# VH and VL mutations in an antibody Fv against a biotin carboxyl carrier protein

The target is the biotin carboxyl carrier protein subunit of acetyl-CoA carboxylase from Micrococcales, possibly only one domain of it.

Target sequence: LRPLSRRGRMQRRLAERERASGPSQPEGRAPMPGSIVAVHVADGDVVHAGDPLVSIEAMKMEHPVLAPHDGTVHLLVALGDQVRRDQPVARVSEQETA

Starting design, with each chain numbered sequentially from its first residue: VH: QVQLQESGAELVRPGASVKLSCKASGYTSTNYFINWVKQRPGQGLEWIGNIYTRDGRTNYNQKFKDKATLTVDKSSNTAYIQLSSPTSEDSAVYYCTRNDSGVQYWGQGTTLTVSA VL: DIQLTQSPALMSASPGEKVTMTCSASSSVENIYWYQQKPRSSPKPWIYLTSRLASGVPARFSGSGSGTSYSLTISSMEAEDAATYYCQQTSDGPWTFGGGTKLELK

This is the structural model for those sequences.
């Protein structure tokens, strides 16, 4: 298991491969089970790739989940929620028309 | 706790540019979006746009793109909305809002009156 | 733009009555947010992420819905619940609000 890092390279590659599996928009996913201890964005915010979305606490460490690409955030979790490995925590849609 | 203090009521003539402010305080993260919302008397609420304090990037409702300019001064934790060429249609209460870990905060609102 | 239509625009309820108001979206949204506004006051966050109560909101309030159809329910009306309620979507830009439901006592 590789924790989410500042580089985020592994996570980006996995997200790119998963986009072919079904959903029209990539998701930020929990890299491990834990609790949501920070929410860095609000539903509907427009983020850039690599912007932090939420932080998960596991084993006394905080692990950020980063935006896989630019787009609009759709939060699927809230502060205090328990999440499992690979659980979607936010969806980031690529198309933004104002 | 987060507090948003908006500038005081303004009375301006048409065409005289006006700048409203929203000062944030409290023990919270320093990188967040400030949203601006317009409410005309007897009307509902309209989202104008937002600005990210980390890098100053903005998102505008296209209806307001040529009317409003959003800026931020991070050293004073103050966000601004500047309204160009105001008309009577711009008379409204302007709110700033901010989210911090799922809690949404609203300023008290600034009433802008544009006299003809 | 996603249009939100709130129904009814105006309603009355006696103390103790169950109140339900709706918010209908012109296309599917992920979540609806609800705000309570009293005269001369800013809107107050009331329900976020469709069904979660903001801090300090009494447990008699609930929110539900999905897709294009959402509702706010008060299980037993109280006098302080008289206010205007707005719904909001943030799923697609520009973010939009409904026109409001004014809830009056009696």
């Amino acid at each position: 298991l590789r924790p989410l890092s500042r580089r985020g390279r592994m996570q980006r590659r996995l997200a790119e491969r998963e986009r072919a599996s079904g959903p029209s928009q990539p998701e930020g996913r929990a890299p491990m089970p834990g609790s949501i201890v920070a929410v860095h964005v609000a539903d509907g915010d427009v983020v850039h790739a690599g912007d932090p979305l939420v932080s998960i606490e596991a084993m006394k460490m905080e692990h950020p989940v980063l935006a896989p690409h630019d787009g609009t955030v759709h939060l699927l979790v809230a502060l205090g929620d328990q999440v499992r490995r690979d659980q979607p925590v936010a969806r980031v849609s690529e198309q933004e028309t104002a | 706790q987060v507090q948003l203090q908006e500038s005081g009521a303004e009375l301006v003539r048409p065409g005289a540019s006006v700048k409203l402010s929203c000062k944030a305080s409290g023990y919270t993260s320093t990188n967040y979006f400030i949203n601006w919302v317009k409410q005309r008397p007897g009307q509902g609420l309209e989202w104008i746009g937002n600005i990210y304090t980390r890098d100053g990037r903005t998102n505008y409702n296209q209806k307001f793109k040529d009317k409003a300019t959003l800026t931020v001064d991070k050293s004073s934790n103050t966000a601004y909305i500047q309204l160009s060429s105001p008309t009577s249609e711009d008379s409204a209460v302007y709110y700033c809002t901010r989210n911090d870990s799922g809690v949404q905060y609203w300023g008290q609102g600034t009433t802008l009156t544009v006299s003809a | 733009d996603i249009q939100l239509t709130q129904s009814p625009a105006l309603m009355s309820a006696s103390p103790g009555e169950k109140v339900t108001m709706t918010c209908s979206a012109s296309s599917s949204v992920e979540n609806i947010y609800w705000y309570q506004q009293k005269p001369r006051s800013s809107p107050k966050p009331w329900i976020y992420l469709t069904s979660r109560l903001a801090s300090g909101v009494p447990a008699r309030f609930s929110g539900s819905g999905s897709g294009t159809s959402y509702s706010l329910t008060i299980s037993s009306m109280e006098a302080e619940d008289a206010a205007t309620y707005y719904c909001q979507q943030t799923s697609d830009g520009p973010w939009t609000f409904g026109g409001g439901t004014k809830l009056e006592l009696k």

All the structures and binding outcomes discussed here are output from a structure prediction model, not laboratory measurements.

## 1. Trial 1: VH N59K

The first mutation is N59K in CDR-H2 of VH. In the starting design, N59 packs against the target's V46. Lysine is longer than asparagine and brings a positive charge.

N59K is predicted to be damaging, so the starting design remains the incumbent. The model does not place K59 with any confidence, which means no replacement contact can be read from it. A likely reason is that a long, charged side chain suits the spot beside V46 less well than a compact, neutral one.

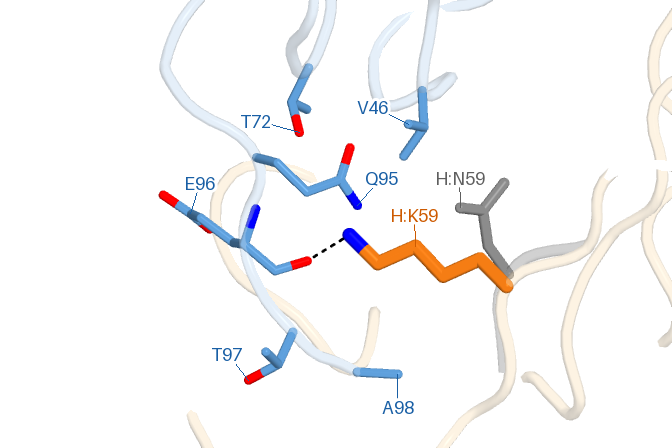
Close-up of VH N59K, with the old side chain in gray, the new one in orange and target residues V46, T72, Q95, E96, T97 and A98 in blue. Each close-up shows one of several predicted models, with close polar atoms joined by dashes; a bond that most other predictions lack is treated as absent in the text.

## 2. Trial 2: VL S91R

Now to the light chain, where S91 sits in CDR-L3 and makes only marginal contact with the target's T72 and H74. The mutation is S91R, a large, positively charged residue in place of a small polar one.

S91R is predicted to be tolerated, with binding about level with the incumbent, and it is not carried forward. The new arginine packs against the target's H74. Elsewhere, VH F33 reaches V46, VH R54 forms a salt bridge with D51, and the backbone of VH S101 hydrogen-bonds with the backbone of V39. These contacts look useful on paper, yet they don't explain why the prediction shows no net gain.

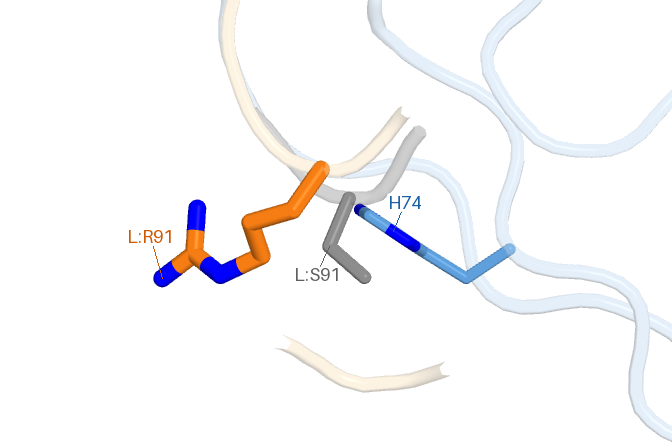
Close-up of VL S91R beside the target's H74.

## 3. Trial 3: VH S101N with VL R52K

Two mutations come together here. In CDR-H3, VH S101 lies close to the target's V39 and L79 without engaging them much, and it becomes asparagine. In CDR-L2, VL R52 packs on A78 and forms a salt bridge with D81, and it becomes lysine, which keeps the positive charge.

The pair is predicted to be strongly advantageous and becomes the new incumbent. N101 hydrogen-bonds to the backbone of V39 and packs on L79, while K52 has no lasting contact with the target in this model. The larger polar side chain at VH 101 is a plausible source of the gain, but the two mutations are not separated, so neither can be given the credit.

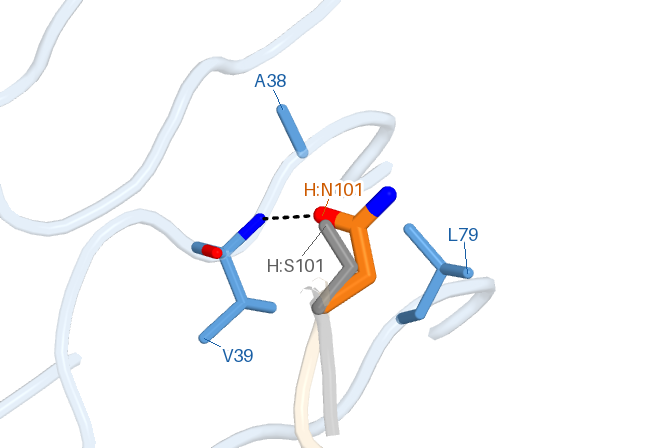
Close-up of VH S101N with the target's A38, V39 and L79.

## 4. Trial 4: VH R57N

R57 in CDR-H2 does several jobs in the incumbent: its side chain hydrogen-bonds to the backbone of the target's V46, packs on H48 and forms a salt bridge with D51. The mutation R57N swaps it for a shorter, uncharged residue.

R57N is predicted to be severely damaging, and the incumbent stays. N57 has no reliable placement against the target. Asparagine is polar, but it probably lacks the length and the charge to stand in for arginine here.

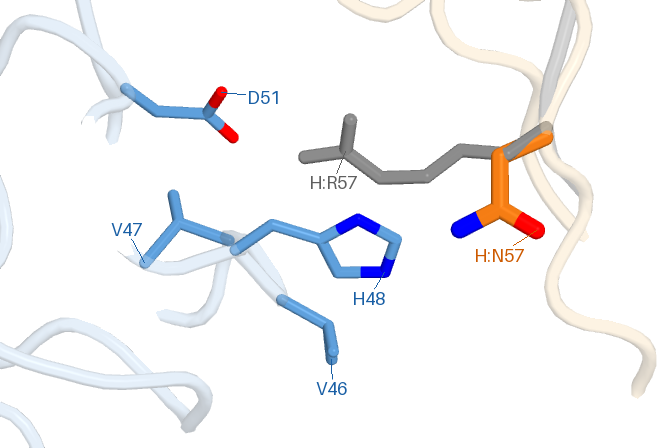
Close-up of VH R57N, laid onto the earlier design's pose, with the target's V46, V47, H48 and D51.

## 5. Trial 5: VL T90S

T90 in CDR-L3 hydrogen-bonds to the backbone of the target's D43. Serine keeps the hydroxyl group and drops a methyl, so T90S is about as gentle as a mutation gets.

Even so, T90S is predicted to be damaging, and it is set aside. S90 retains the hydrogen bond to the D43 backbone, but VL W95 no longer packs on the target's G44. Perhaps the missing methyl loosens the loop that holds W95, though the contacts alone can't prove it.

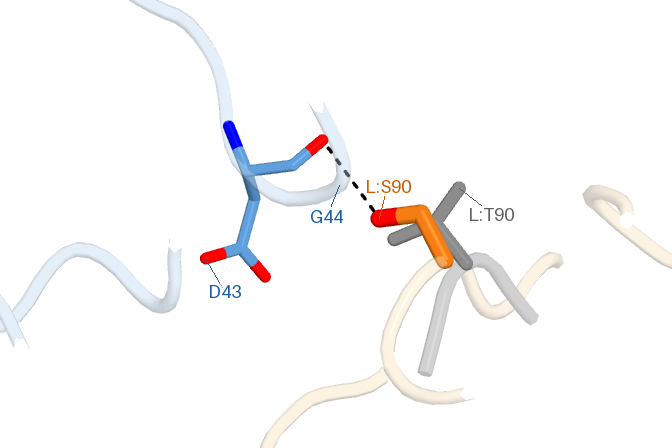
Close-up of VL T90S with the target's D43 and G44.

## 6. Trial 6: VH R57K

This trial returns to R57, with its hydrogen bond to the V46 backbone, its packing on H48 and its salt bridge with D51. R57K keeps the positive charge and changes the group that carries it.

The mutation is predicted to be severely damaging, so R57 stays in the incumbent. K57 is not confidently positioned either. Positive charge alone therefore seems insufficient. Arginine can make more hydrogen bonds at once than lysine can, which may be what this site uses.

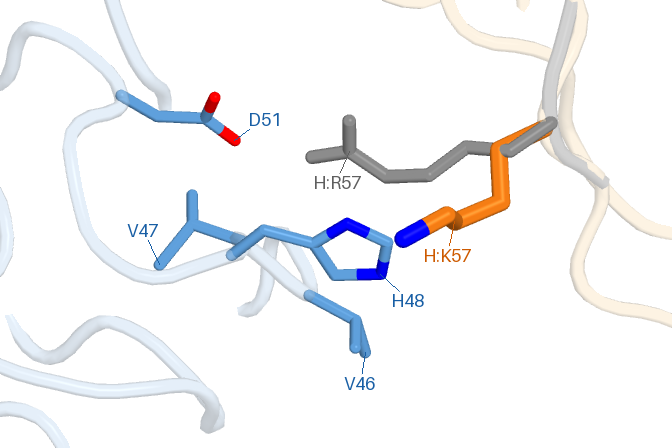
Close-up of VH R57K, laid onto the earlier design's pose, with the target's V46, V47, H48 and D51.

## 7. Trial 7: VL Y33H

Y33 in CDR-L1 hydrogen-bonds to the target's D43 and packs against it. Y33H substitutes a smaller aromatic ring that can also carry a positive charge.

Y33H is predicted to be advantageous and is carried into the new incumbent. H33 keeps both the hydrogen bond and the packing on D43. Around it, VL L49 now packs on L75, and VL K52 packs on A78 and forms a salt bridge with D81. VL T90 loses its hydrogen bond to the D43 backbone. One reasonable inference is that histidine suits an acidic partner like D43 while taking up less room than tyrosine.

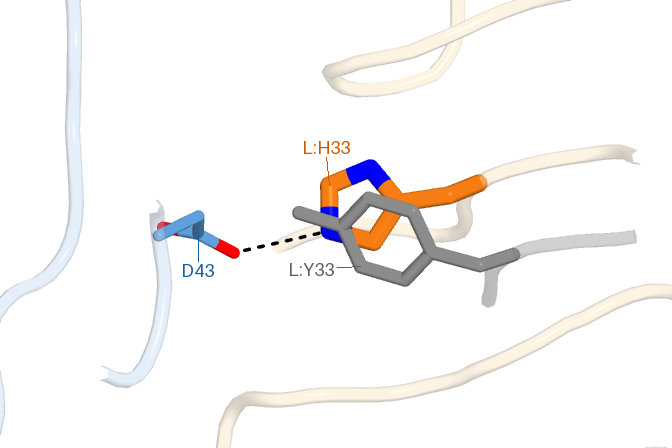
Close-up of VL Y33H with the target's D43.

## 8. Trial 8: VH N59S with VL Y48V

This pair takes contacts from both chains. VH N59 packs on the target's V46 and becomes the smaller serine. VL Y48, a framework residue that packs on A78, becomes valine, which loses the aromatic ring and the hydroxyl.

Together they are predicted to be damaging, and neither is kept. S59 only grazes V46, and V48 holds no stable contact with the target. Both replacements are smaller, so lost packing is the likely cause, but the trial can't say which loss matters more.

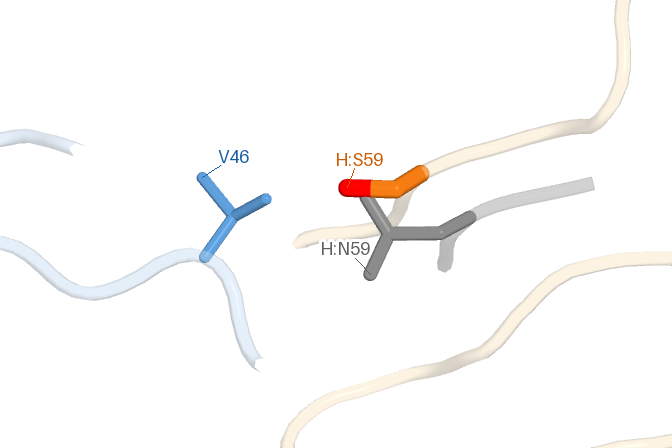
Close-up of VH N59S with the target's V46.

## 9. Trial 9: VL L49N with VL S91D

Both mutations are in the light chain. L49 in CDR-L2 packs on the target's D43 and L75, and it becomes polar asparagine. S91 in CDR-L3, still only marginally in touch with T72 and H74, becomes negatively charged aspartate.

The combination is predicted to be severely damaging, leaving the incumbent unchanged. Neither new residue is placed with confidence. Swapping a greasy side chain for a polar one beside L75 is a plausible problem, but the effect of S91D can't be separated from it.

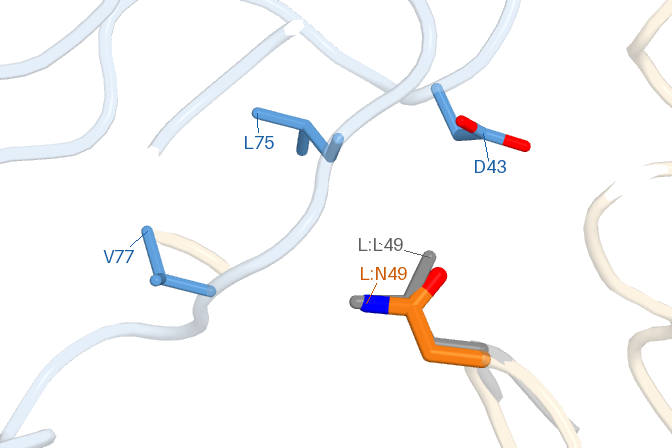
Close-up of VL L49N, laid onto the earlier design's pose, with the target's D43, L75 and V77.

## 10. Trial 10: VH F33Y

F33 in CDR-H1 packs on the target's D45. F33Y leaves the aromatic ring in place and adds a hydroxyl group.

The mutation is predicted to be advantageous, and Y33 joins the incumbent. It packs on both D45 and V46 and hydrogen-bonds to the backbone of V46. VH R57 also picks up a hydrogen bond to H48. The likely benefit is that tyrosine keeps the ring's packing and adds a polar contact that phenylalanine's side chain can't make.

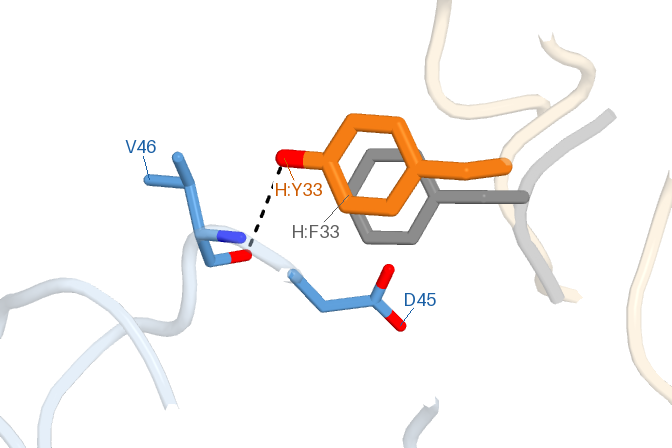
Close-up of VH F33Y with the target's D45 and V46.

## 11. Trial 11: VL L49F with VL T90N

Here L49, which packs on the target's D43 and L75, becomes the bulkier, aromatic phenylalanine. T90, which hydrogen-bonds to D43, becomes asparagine.

The pair is predicted to be severely damaging and is dropped. Neither F49 nor N90 has a trustworthy position. L49F preserves the greasy character, so size or shape may be the trouble there, but T90N could equally be responsible.

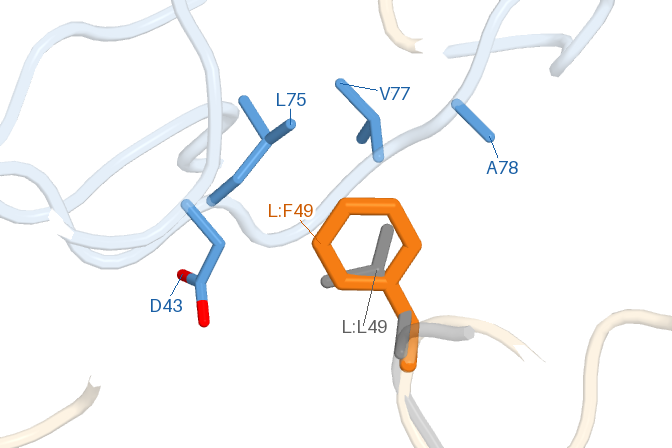
Close-up of VL L49F, laid onto the earlier design's pose, with the target's D43, L75, V77 and A78.

## 12. Trial 12: VH R57Y

In the current incumbent, R57 hydrogen-bonds to the V46 backbone and to H48, and packs on H48. R57Y offers a large aromatic side chain that can still hydrogen-bond but has no positive charge.

R57Y is predicted to be severely damaging, so the arginine remains. The model gives no dependable placement for Y57. Aromatic bulk with a hydroxyl apparently can't replace arginine's combination of charge and multiple hydrogen bonds.

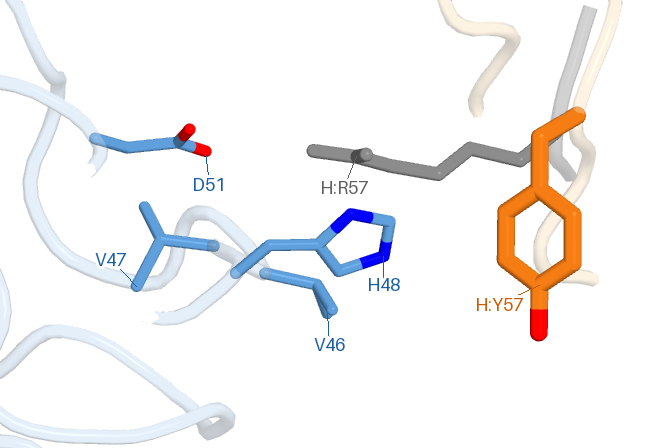
Close-up of VH R57Y, laid onto the earlier design's pose, with the target's V46, V47, H48 and D51.

## 13. Trial 13: VH Y33K with VH R57I

Two neighbouring contact points change at once. Y33 packs on the target's D45 and V46 and hydrogen-bonds to the V46 backbone, and it becomes lysine. R57, with its contacts to V46 and H48, becomes the uncharged, greasy isoleucine.

The pair is predicted to be severely damaging and goes no further. K33 packs on D45 and forms a salt bridge with it, but I57 has no steady contact and the whole binding pose shifts. The new salt bridge evidently doesn't make up for what the two mutations remove together.

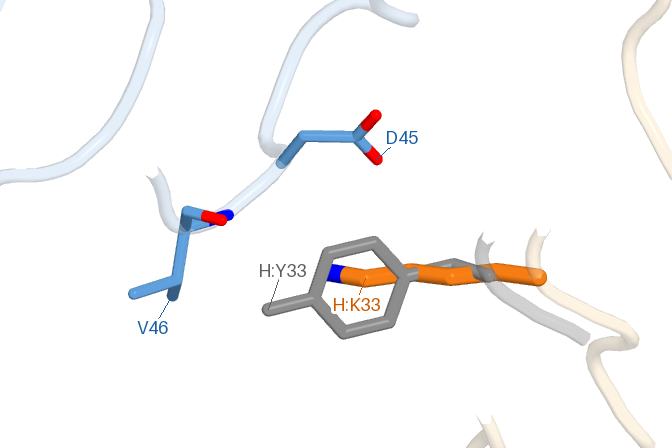
Close-up of VH Y33K with the target's D45 and V46.

## 14. Trial 14: VH Y33A with VH N101Y

Y33 again makes its contacts with D45 and V46, and this time it is cut back to alanine. N101, which hydrogen-bonds to the backbone of V39 and packs on L79, becomes the much larger tyrosine.

This combination is predicted to be severely damaging, and the incumbent holds. A33 hardly meets D45, while Y101 packs on A38 and H40 instead of its former partners. VH Y52 gains a hydrogen bond to the V46 backbone, and the backbones of VH G102 and the target's V39 hydrogen-bond. Those gains don't offset the change, and the shares of the two mutations remain unknown.

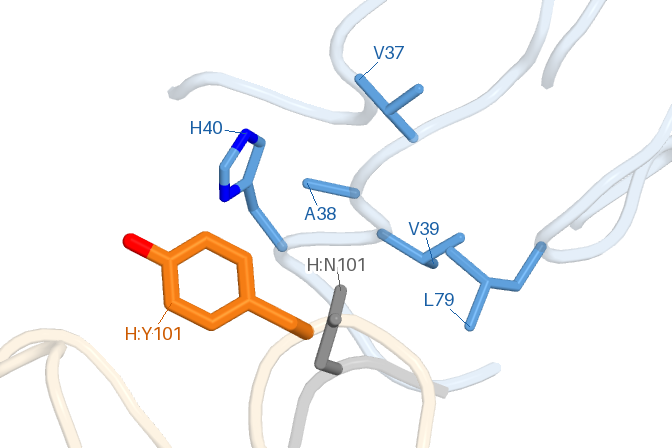
Close-up of VH N101Y with the target's V37, A38, V39, H40 and L79.

## 15. Trial 15: VH N101V

N101 is now changed alone. Its hydrogen bond to the V39 backbone and its packing on L79 are both at stake when valine, a nonpolar residue, takes its place.

N101V is predicted to be severely damaging and is rejected. V101 has only slight contact with V39 and L79, although VH N59 packs on V46 again. Valine's side chain can't hydrogen-bond, so losing the link to the V39 backbone is the likely reason.

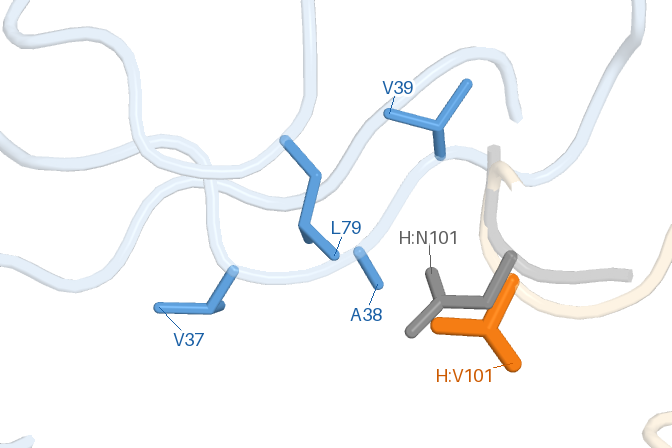
Close-up of VH N101V with the target's V37, A38, V39 and L79.

## 16. Trial 16: VH G102S

Next door in CDR-H3, G102 just touches the target's V39. G102S adds a small side chain with a hydroxyl group.

G102S is predicted to be tolerated, about equal to the incumbent, which keeps its glycine. S102 does hydrogen-bond to the backbone of L79. That contact brings no visible benefit, and the model's contacts don't show what cancels it.

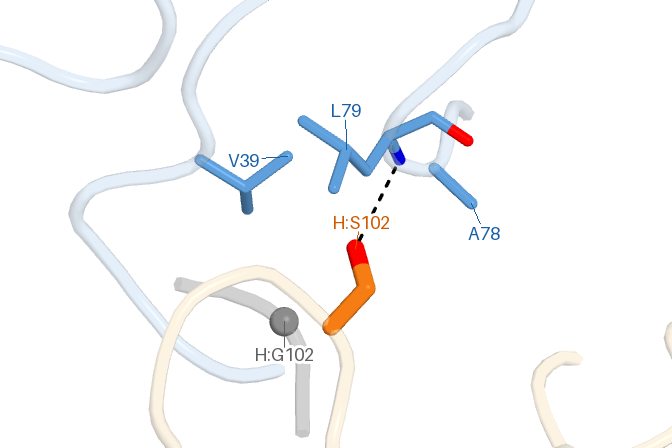
Close-up of VH G102S with the target's V39, A78 and L79.

## 17. Trial 17: VH N59E

N59 makes only light contact with the target's V46 in the incumbent. N59E gives a slightly longer side chain with a negative charge.

N59E is predicted to be severely damaging, and N59 is retained. E59 touches V46 as lightly as N59 did, so the contacts don't account for the size of the drop. The added negative charge, on a target surface that already has acidic residues such as D45, is a possible cause.

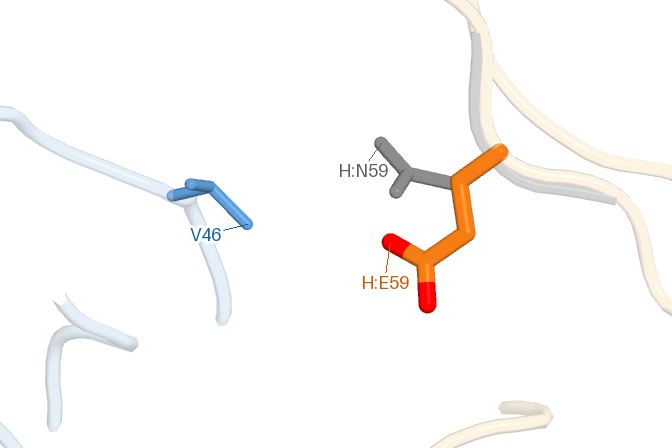
Close-up of VH N59E, with the old binder laid onto the new pose, and the target's V46.

## The best design and what this target wants

The best design is the incumbent from trial 10. It carries VH F33Y and S101N plus VL Y33H and R52K, and is predicted to bind far better than the starting design.

Final design: VH: QVQLQESGAELVRPGASVKLSCKASGYTSTNYYINWVKQRPGQGLEWIGNIYTRDGRTNYNQKFKDKATLTVDKSSNTAYIQLSSPTSEDSAVYYCTRNDNGVQYWGQGTTLTVSA VL: DIQLTQSPALMSASPGEKVTMTCSASSSVENIHWYQQKPRSSPKPWIYLTSKLASGVPARFSGSGSGTSYSLTISSMEAEDAATYYCQQTSDGPWTFGGGTKLELK

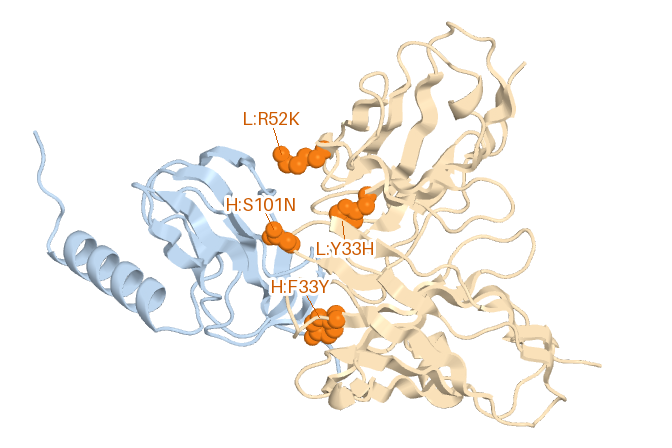
The whole final complex, with the target in pale blue, the binder in pale orange and the side chains that differ from the start as orange spheres.

On the heavy chain, the predictions most clearly favor arginine at VH 57, against V46 and H48. Asparagine, lysine and tyrosine each fail there alone, and isoleucine fails in a pair. At VH 33 they favor tyrosine, an aromatic ring with a hydroxyl, over phenylalanine. Lysine and alanine were tried there only alongside other mutations. VH 101 favors asparagine, which can reach the V39 backbone and pack on L79. Valine alone is damaging. VH 59 is best left as asparagine, since either charge hurts, while VH 102 accepts glycine or serine.

On the light chain, the predictions favor histidine at VL 33, facing D43, and threonine at VL 90, where even serine costs something. Leucine at VL 49 and tyrosine at VL 48 look worth keeping for their packing, though both were tested only in pairs. Lysine at VL 52 works in the best design, where it contacts A78 and D81, but its own contribution is unproven. VL 91 tolerates arginine, and aspartate there was seen only in a failing pair. VL E30, which pairs with the target's R91, VL W95 on G44 and VH N99 on A42 were never mutated, so their importance is inferred from contacts alone.

In general, the predictions favor polar side chains that reach the target's exposed backbone at V39 and V46, with compact greasy packing near L75 and A78. They advise against trading a versatile residue for one that keeps only its charge or its bulk, and against counting new contacts as proof of better binding.